# Side-chain changes in a nanobody designed against thymidylate kinase

The starting design was a 126-residue nanobody (VHH) modelled with all three CDR loops against thymidylate kinase.

Target sequence: MTDQAARGAFIVFEGIDGSGKSTQARLLGARLGDAGVPVHQTAEPTNGPVGTLIRNGFNRRVDLDDRVIASLFVADRLDHITNAHDGMLGIVERGTTVVCDRYHLSSQAYQASDVGGDWIASSNSISTSLMLPDLTVYLDVSPEVALERLASGRTTTDRFEVDERLRAARAGYAEAIERADEVVVTIDADRSSDELADEVWREVSSRLDLGSLARPRG

Starting nanobody: EVQLVESGGGLVQPGGSLRLSCAASGRTFEIAATAWFRQAPGQEREFVAGIRLSNGMPLYADSVRGRFTNSRDNSKNTLYLQMNSLRAEDTAVYYCAAARYDDFFFLGPYFYPNYWGQGTLVTVSS

In silico complex, binder last:
């Protein structure tokens, strides 16, 4: 007797700031739920103790070296997978699909310049051996559109800094995808939220057998 | 578009409590993050508390941590700010704010509101 319905899928959203990634992950989760697919939505950095320390570093509440931050993402990710209370691995094994906002490709995209891409791959190898995404949805937004989406009320100097960081992150994602062992679908994110959501649905439903998606939804 | 309407402001004595509400309507599915800001007379608008919908994690300004609690009721698209142990320096107009894009990674506590409410006045006075 097969237990294929007892294992959920692991779907990851990636993209630079301004790509609409968090909104699209939430919309996909809602649509899966409406289709009768059990779904758990989550994000990295987590709300756990390690994820909180990462955010405190970004909020300048503590002073952390960039390489320390990169290492904390590795630890936060492994806890996110293995946590006894709400770890993603247990959730997937119980038949619930996980939709996760950011995963190991974010580390490659944002931190390879600090610690090296080989180090990131090696340090995350336990995590990827435990949970490799069944599908990563990369929302590819142009830096110009992303900047427009993010830049309400910013100074000219601040806008230059943000623009440079967006371009570097997008280039980092291009390299990360080259290294990726999972299926990555790239979707043009310069479009409206509605258009993106429809495209995301088409890609997910055509590539993954989620049981409930095999039945017409009327 | 999204519309935000605050309520619950008023006059309260120091040490008292007040609960603010913010009802969101319109294309609320576009909201990625919500927050409360406040503006005292003669000062710039400042961040008070926020929630990113992707992970539901609340954030607080240091000046209110431990005294204010930010929460939401997803079924009603309503946000709440429970304000306890109020002080004179909490006197301000409080604004509900929302952002369509909140997938920033390195911008720290920055919040880029696309929508603002009208504000509700909170006065803490003897």
């Amino acid at each position: 007797m097969t237990d294929q319905a007892a294992r959920g899928a692991f779907i990851v959203f990636e993209g630079i700031d301004g790509s609409g990634k968090s909104t699209q992950a939430r919309l996909l989760g809602a649509r899966l739920g409406d289709a009768g697919v059990p779904v758990h939505q989550t994000a990295e950095p987590t709300n756990g103790p390690v994820g909180t320390l990462i955010r405190n570093g970004f909020n300048r509440r503590v002073d952390l070296d960039d390489r320390v931050i990169a290492s904390l993402f590795v630890a936060d990710r492994l806890d996110h997978i293995t946590n006894a209370h709400d770890g993603m691995l247990g959730i997937v094994e119980r038949g619930t699909t996980v939709v996760c906002d950011r995963y190991h490709l974010s580390s490659q995209a944002y931190q390879a310049s600090d610690v090296g891409g080989d180090w990131i791959a090696s340090s995350n190898s336990i995590s990827t051996s435990l949970m490799l995404p069944d599908l990563t949805v990369y929302l590819d937004v142009s830096p110009e559109v992303a900047l427009e989406r993010l830049a309400s009320g910013r100074t000219t100097t601040d806008r230059f800094e943000v623009d440079e960081r967006l371009r570097a992150a997008r280039a980092g994602y291009a390299e990360a995808i080259e290294r990726a062992d999972e299926v990555v679908v790239t979707i043009d994110a310069d479009r409206s939220s509605d258009e993106l959501a429809d495209e995301v649905w088409r890609e997910v439903s055509s590539r993954l057998d989620l049981g409930s998606l095999a039945r017409p939804r009327g | 578009e999204v519309q935000l309407v605050e309520s619950g402001g008023g006059l309260v004595q120091p040490g008292g409590s007040l609960r603010l509400s913010c009802a969101a309507s319109g294309r609320t599915f576009e909201i990625a993050a919500t927050a409360w800001f406040r503006q005292a007379p003669g000062q710039e608008r400042e961040f008070v508390a926020g929630i990113r919908l992707s992970n539901g994690m609340p954030l607080y300004a240091d000046s209110v941590r431990g005294r204010f609690t930010n929460s939401r009721d997803n079924s009603k698209n309503t946000l709440y700010l429970q304000m306890n142990s109020l002080r004179a320096e909490d006197t301000a107009v409080y604004y509900c704010a929302a952002a369509r894009y909140d997938d920033f990674f390195f911008l720290g506590p920055y919040f880029y509101p696309n929508y603002w409410g009208q504000g509700t006045l909170v006065t803490v006075s003897s």

Numbering ran sequentially along each chain, without an antibody scheme. In CDR1, R27 formed a salt bridge with target D194, and F29 and I31 made backbone hydrogen bonds to target R26. CDR2 residue M57 rested against target N47 and R55. CDR3 presented several aromatic residues, including Y101, which lay over target G18, G20 and R149.

All structures and binding outcomes here were computed, not measured. Each variant was made by changing the nanobody that was then the running best.

## L53F, Y101E, L107F and Y112F

L53 grazed target R26, Y101 hydrogen-bonded to target R149, L107 met target V162, and Y112 lay against target L150 and R154. Against the starting design, the variant was predicted to be far worse. No reliable pose emerged. Replacing the Y101 ring with a carboxylate may have contributed, but the four effects were inseparable.

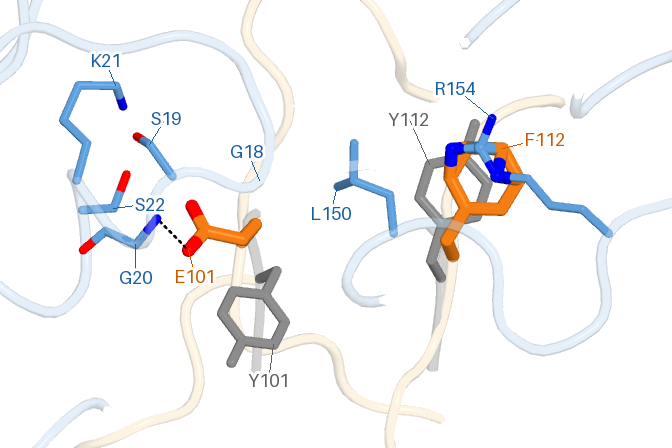
Y101E and Y112F (old side chains gray, new orange) with target G18, G20, K21, L150 and R154 (blue). Dashes in these pictures mark polar contacts in a single prediction; only those that persist from model to model count as bonds in the text.

## Y101K, D102Y, F106K and Y112L

Y101 and Y112 had the contacts just described, D102 brushed target S22, and F106 met target F58 and Y110. The changes left a much weaker predicted binder. It could not be placed with confidence, perhaps because three contacting rings were removed together.

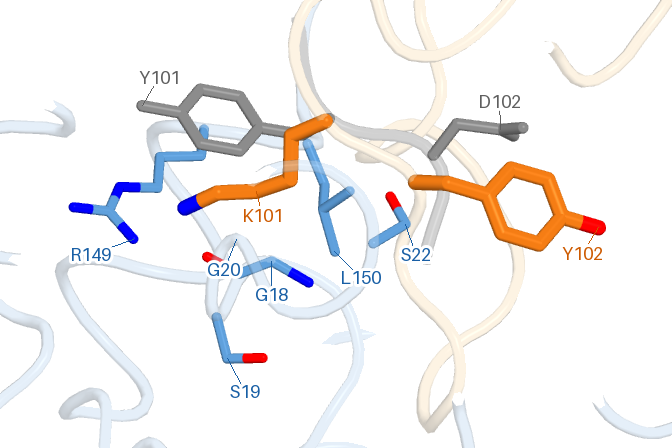
Y101K and D102Y, overlaid on the earlier pose, with target G18, G20, S22 and R149.

## M57F, F105A, L107T and Y112R

M57 touched target N47 and R55, and F105 met target F73, R102 and Y110. L107 contacted target V162, and Y112 target L150 and R154. Computed against the running best, the outcome was strongly negative for binding. The pose was uncertain, and truncating F105 was only one plausible cause.

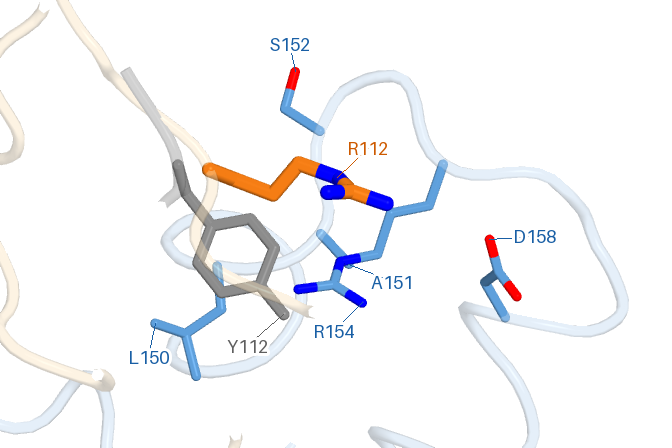
Y112R with target L150, S152, R154 and D158.

## F104D

F104, in CDR3, made only glancing contact with target D17. The variant was predicted to bind better than the running best and was carried forward. D104 formed salt bridges with target K21 and R102. These apparently outweighed its closeness to the acidic target D17, making a carboxylate more useful here than a largely idle ring.

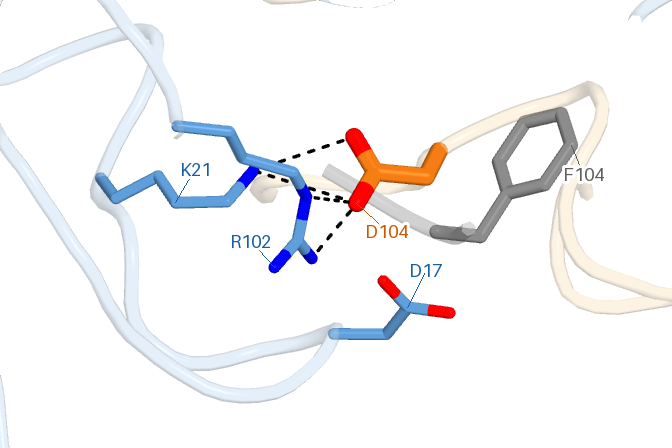
F104D with target D17, K21 and R102.

## S54L, F106Y, L107Y and Y112R

S54 skimmed target S22, A43 and D101, F106 rested on target F58, and L107 grazed target R165. Y112 lay along target S152 to R154 and hydrogen-bonded to target D158. The changes gave a stronger predicted binder, and all four were kept.

The pose shifted. L54 nestled among target S22, A25, R26, Q41 and D101, Y106 met target R55, and Y107 took over target F58. Binder R52 gained a salt bridge with target D101, while binder D104 lost its bridge to target R102. The added packing may have offset placing R112 beside the like-charged target R154, although no change was isolated.

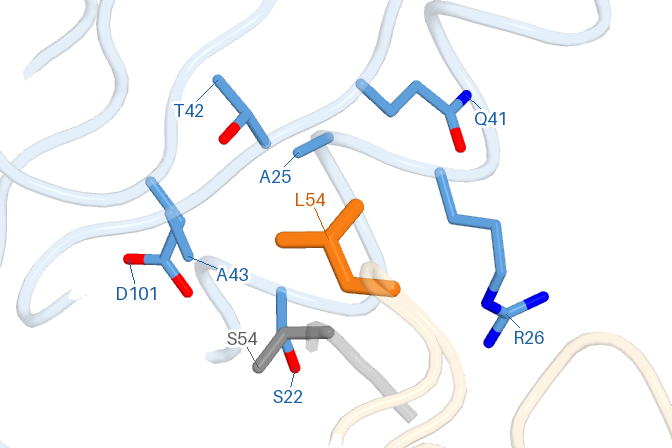
S54L with target S22, A25, R26, Q41 and D101.

## I31L, N55D and R100D

I31 made a backbone hydrogen bond to target R26, N55 lightly touched target A43 and N47, and R100 brushed target T23. The computed effect on binding, relative to the running best, was strongly negative. D55 met target T42 and D100 made a backbone bond to target T23, but L31 had no stable contact and binder F29 left target D194. A loosened CDR1 may have been the cost.

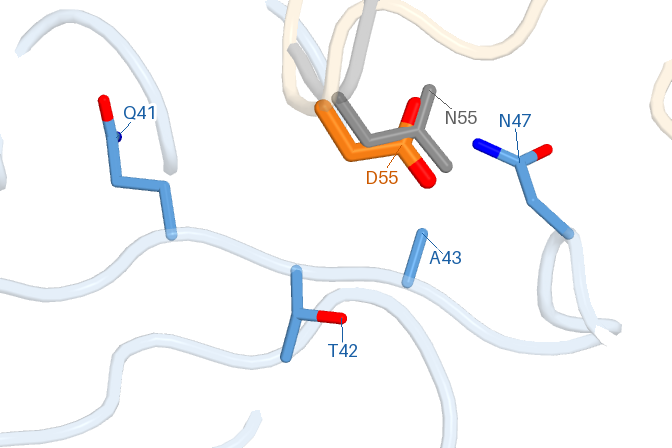
N55D with target Q41, T42, A43 and N47.

## N55V and Y101F

N55 sat loosely by target A43 and N47, while Y101 covered target G18, G20 and R149, hydrogen-bonding to the last. The prediction was far worse than for the running best, with no dependable pose. Phenylalanine keeps the ring but lacks the hydroxyl, suggesting that the hydrogen bond mattered, though N55V could also have been responsible.

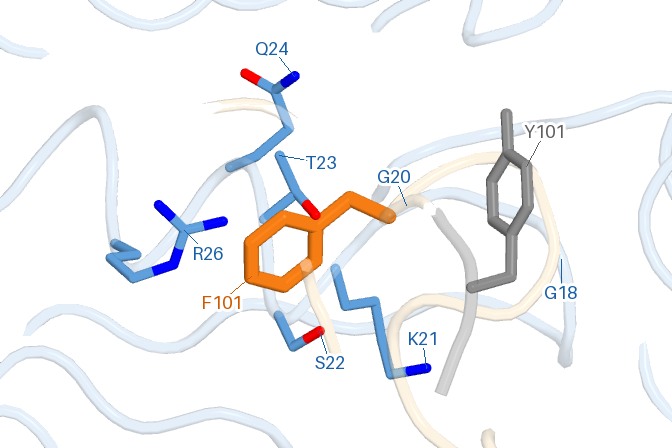
Y101F, overlaid on the earlier pose, with target G18, G20, K21 and S22.

## R100E

R100, near the start of CDR3, only just reached target T23. Reversing its charge left a much weaker predicted binder. E100 made a backbone hydrogen bond to target T23, but the pose moved, and binder F29 and I31 both lost their backbone bonds to target R26. The penalty therefore seemed indirect, arising through displacement of CDR1.

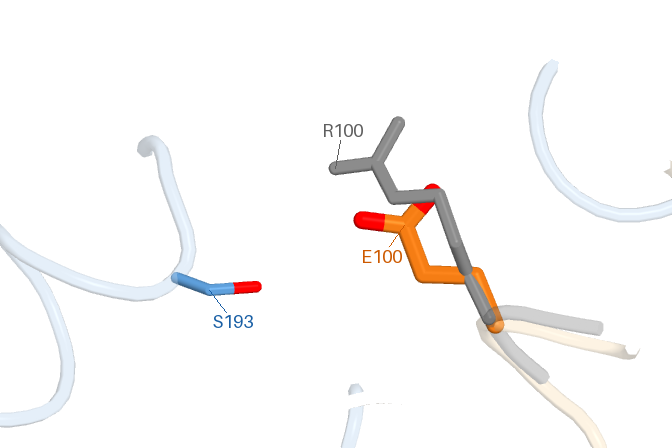
R100E with target S193.

## I31L and N55D

I31 bonded through the backbone to target R26, and N55 grazed target A43 and N47. Computed against the running best, the outcome was positive for binding, and both changes were retained.

L31 kept the backbone bond, and D55 only skimmed target Q41 to A43. Binder E30 gained a backbone bond to target T23, and binder R52 exchanged its salt bridge with target D101 for a bond to the target P45 backbone. These small adjustments did not clearly explain the gain. The result did implicate R100D in the earlier loss with this same pair.

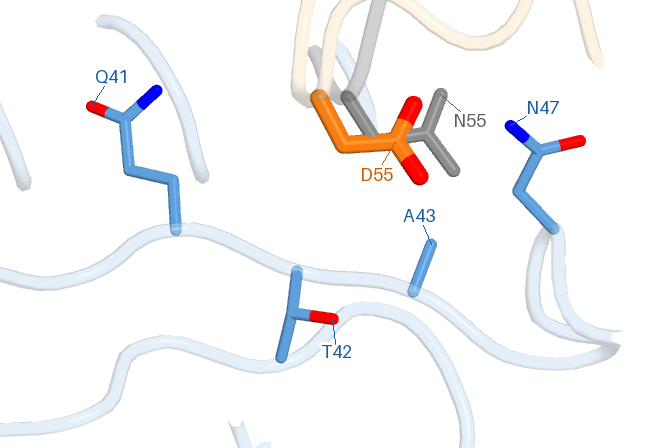
N55D beside target Q41, T42, A43 and N47.

## G56D, R100E and P109E

G56 had no persistent contact, R100 now made a backbone hydrogen bond to target T23, and P109 brushed target N59. Predicted binding was far worse than that of the running best. D56 formed a salt bridge with target R26, and E109 skimmed target F58 to R60. Binder F29, however, lost target R26, L27 and D194, which again pointed to a disturbed CDR1.

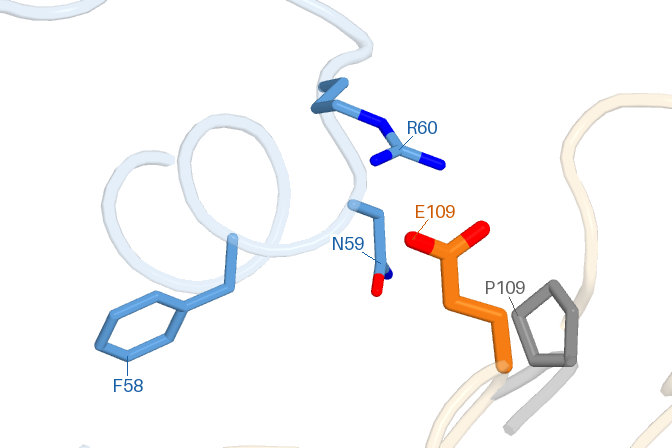
P109E with target F58, N59 and R60.

## A99G and R100E

A99 had no stable target contact, and R100 had its backbone bond to target T23. The pair made the nanobody a much weaker binder in the model. E100 preserved that bond and G99 added no contact, but binder F29 again came away from target R26, L27 and D194, a likely source of the loss.

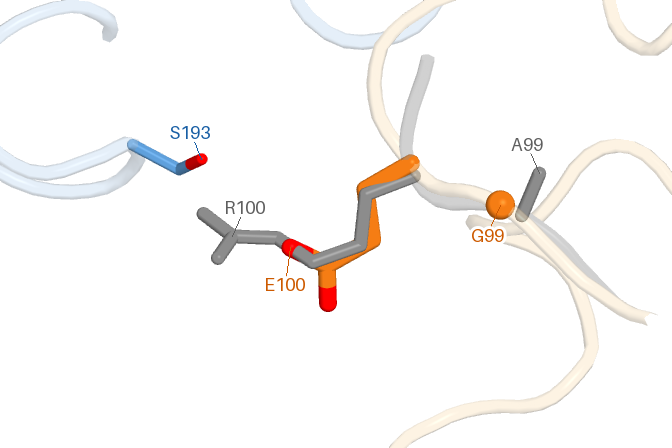
R100E and A99G with target S193.

## R52E and L53Y

In CDR2, R52 hydrogen-bonded to the backbone of target P45, and L53 grazed target R26. The computed outcome against the running best was strongly negative for binding. E52 paired with target R55 and Y53 leaned on target R26, but binder L54 lost its packing against target A25 and its backbone bond to target Q41. The new contacts may have pulled the loop from a better seat.

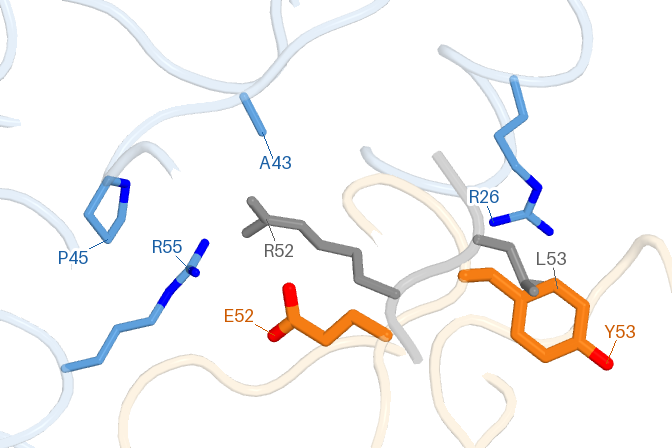
R52E and L53Y with target R26, A43, P45 and R55.

## A33V and R100E

A33, in CDR1, made no lasting contact, while R100 bonded through the backbone to target T23. The variant was predicted to be about equivalent to the running best and was not adopted. V33 added no contact, and E100 kept the bond. This time binder F29 held its contacts, suggesting that an acid at position 100 was costly when CDR1 slipped. Valine may have steadied the loop.

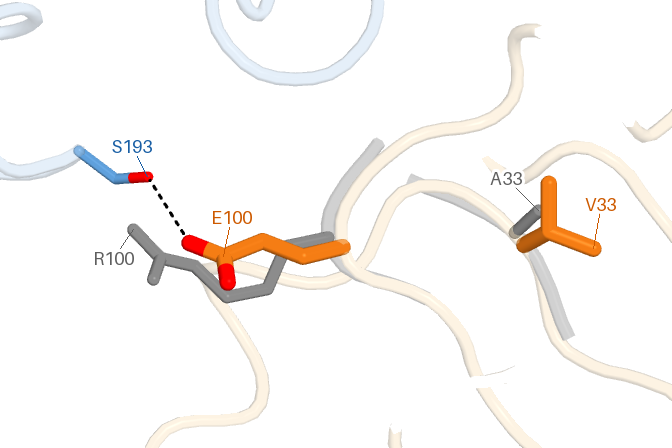
R100E and A33V with target S193.

## L53W

L53 made marginal contact with target R26. Tryptophan left a weaker predicted binder. W53 lay against target R26 and binder D103 gained a salt bridge with target R154, but binder L54 again lost its backbone bond to target Q41. A bulky ring here probably unsettled its neighbor.

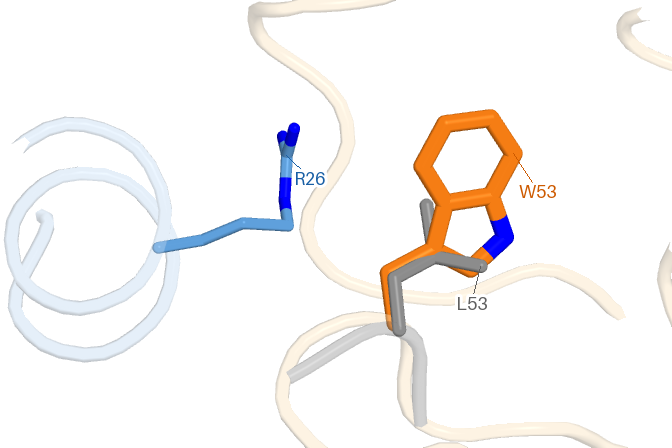
L53W with target R26.

## A33V, P109E and R112Y

A33 lacked a stable contact, P109 brushed target N59, and R112 pressed against the like-charged target R154. Computed against the running best, the effect on binding was positive, and all three changes were carried forward.

The restored Y112 lay along target S152, G153 and R154, whereas V33 and E109 had no persistent contacts. Binder Y106 gained packing against target F73 and R102, and binder G108 a backbone bond to target N59. Relief of charge repulsion was a plausible reason, but the other two changes could have helped by shaping the loops.

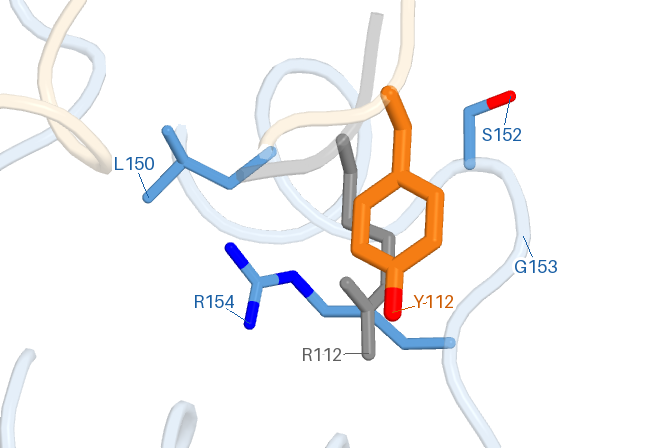
R112Y with target L150, S152, G153 and R154.

## L54S, D55N and D104F

These changes restored three starting residues. L54 had contacted target A25, R26, Q41 and D101, D55 had skimmed target Q41 to A43, and D104 had by now paired with target R154. The variant was predicted to be far worse than the running best. S54 met target S22 and hydrogen-bonded to target D101, N55 rested on target T42 and A43, and F104 found no steady partner. These contacts apparently could not replace the leucine packing and the salt bridge.

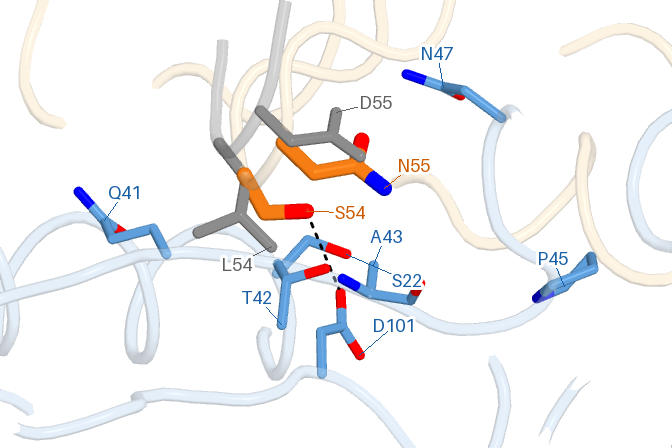
L54S and D55N with target S22, Q41, T42, A43 and D101.

## L54F, G108D and Y112I

L54 sat among target A25, R26, Q41 and D101, G108 made a backbone bond to target N59, and Y112 covered target S152 to R154. The changes left a much weaker predicted binder with no trustworthy pose. Crowding at position 54, lost glycine flexibility and removal of the tyrosine ring were all possible causes.

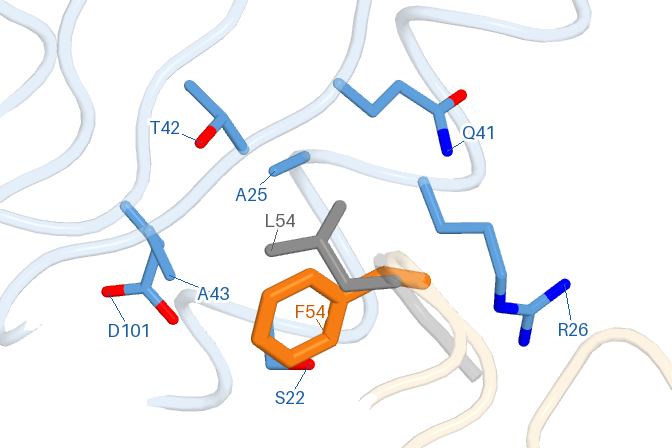
L54F, overlaid on the earlier pose, with target A25, R26, Q41 and D101.

## The final design and what the predictions favored

The overall best was the variant that introduced A33V, P109E and R112Y. It differed from the start by I31L, A33V, S54L, N55D, F104D, F106Y, L107Y and P109E, and was predicted to bind far better, with a confidently modelled interface.

Final nanobody: EVQLVESGGGLVQPGGSLRLSCAASGRTFELAVTAWFRQAPGQEREFVAGIRLLDGMPLYADSVRGRFTNSRDNSKNTLYLQMNSLRAEDTAVYYCAAARYDDDFYYGEYFYPNYWGQGTLVTVSS

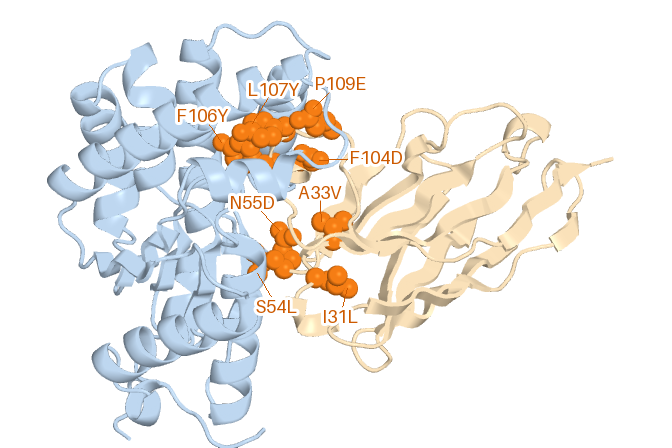
The final complex, with the target pale blue, the nanobody pale orange and side chains that differ from the start as orange spheres.

The predictions favored a CDR3 combining tyrosines with acids. Y101 covered target G18, G20 and R149, and Y112 lay along target S152 to R154. Y106 and Y107 shared target F58, with Y107 also hydrogen-bonding to target D17 and R165. D103 and D104 paired with target K21 and R154, respectively.

In CDR2, the models favored a medium-sized aliphatic residue, leucine, at position 54, with its backbone bond to target Q41 intact, and retained M57 against target N47 and R55. They also favored an undisturbed CDR1, with R27 paired to target D194 and positions 29 and 31 bonded through the backbone to target R26.

The predictions argued against large rings at binder position 53 and against acids at position 100, which were tolerated only alongside A33V. Replacing Y101 also appeared risky, although it was never changed alone. New salt bridges did not improve predicted binding when the established contacts of binder F29 or L54 were lost with them.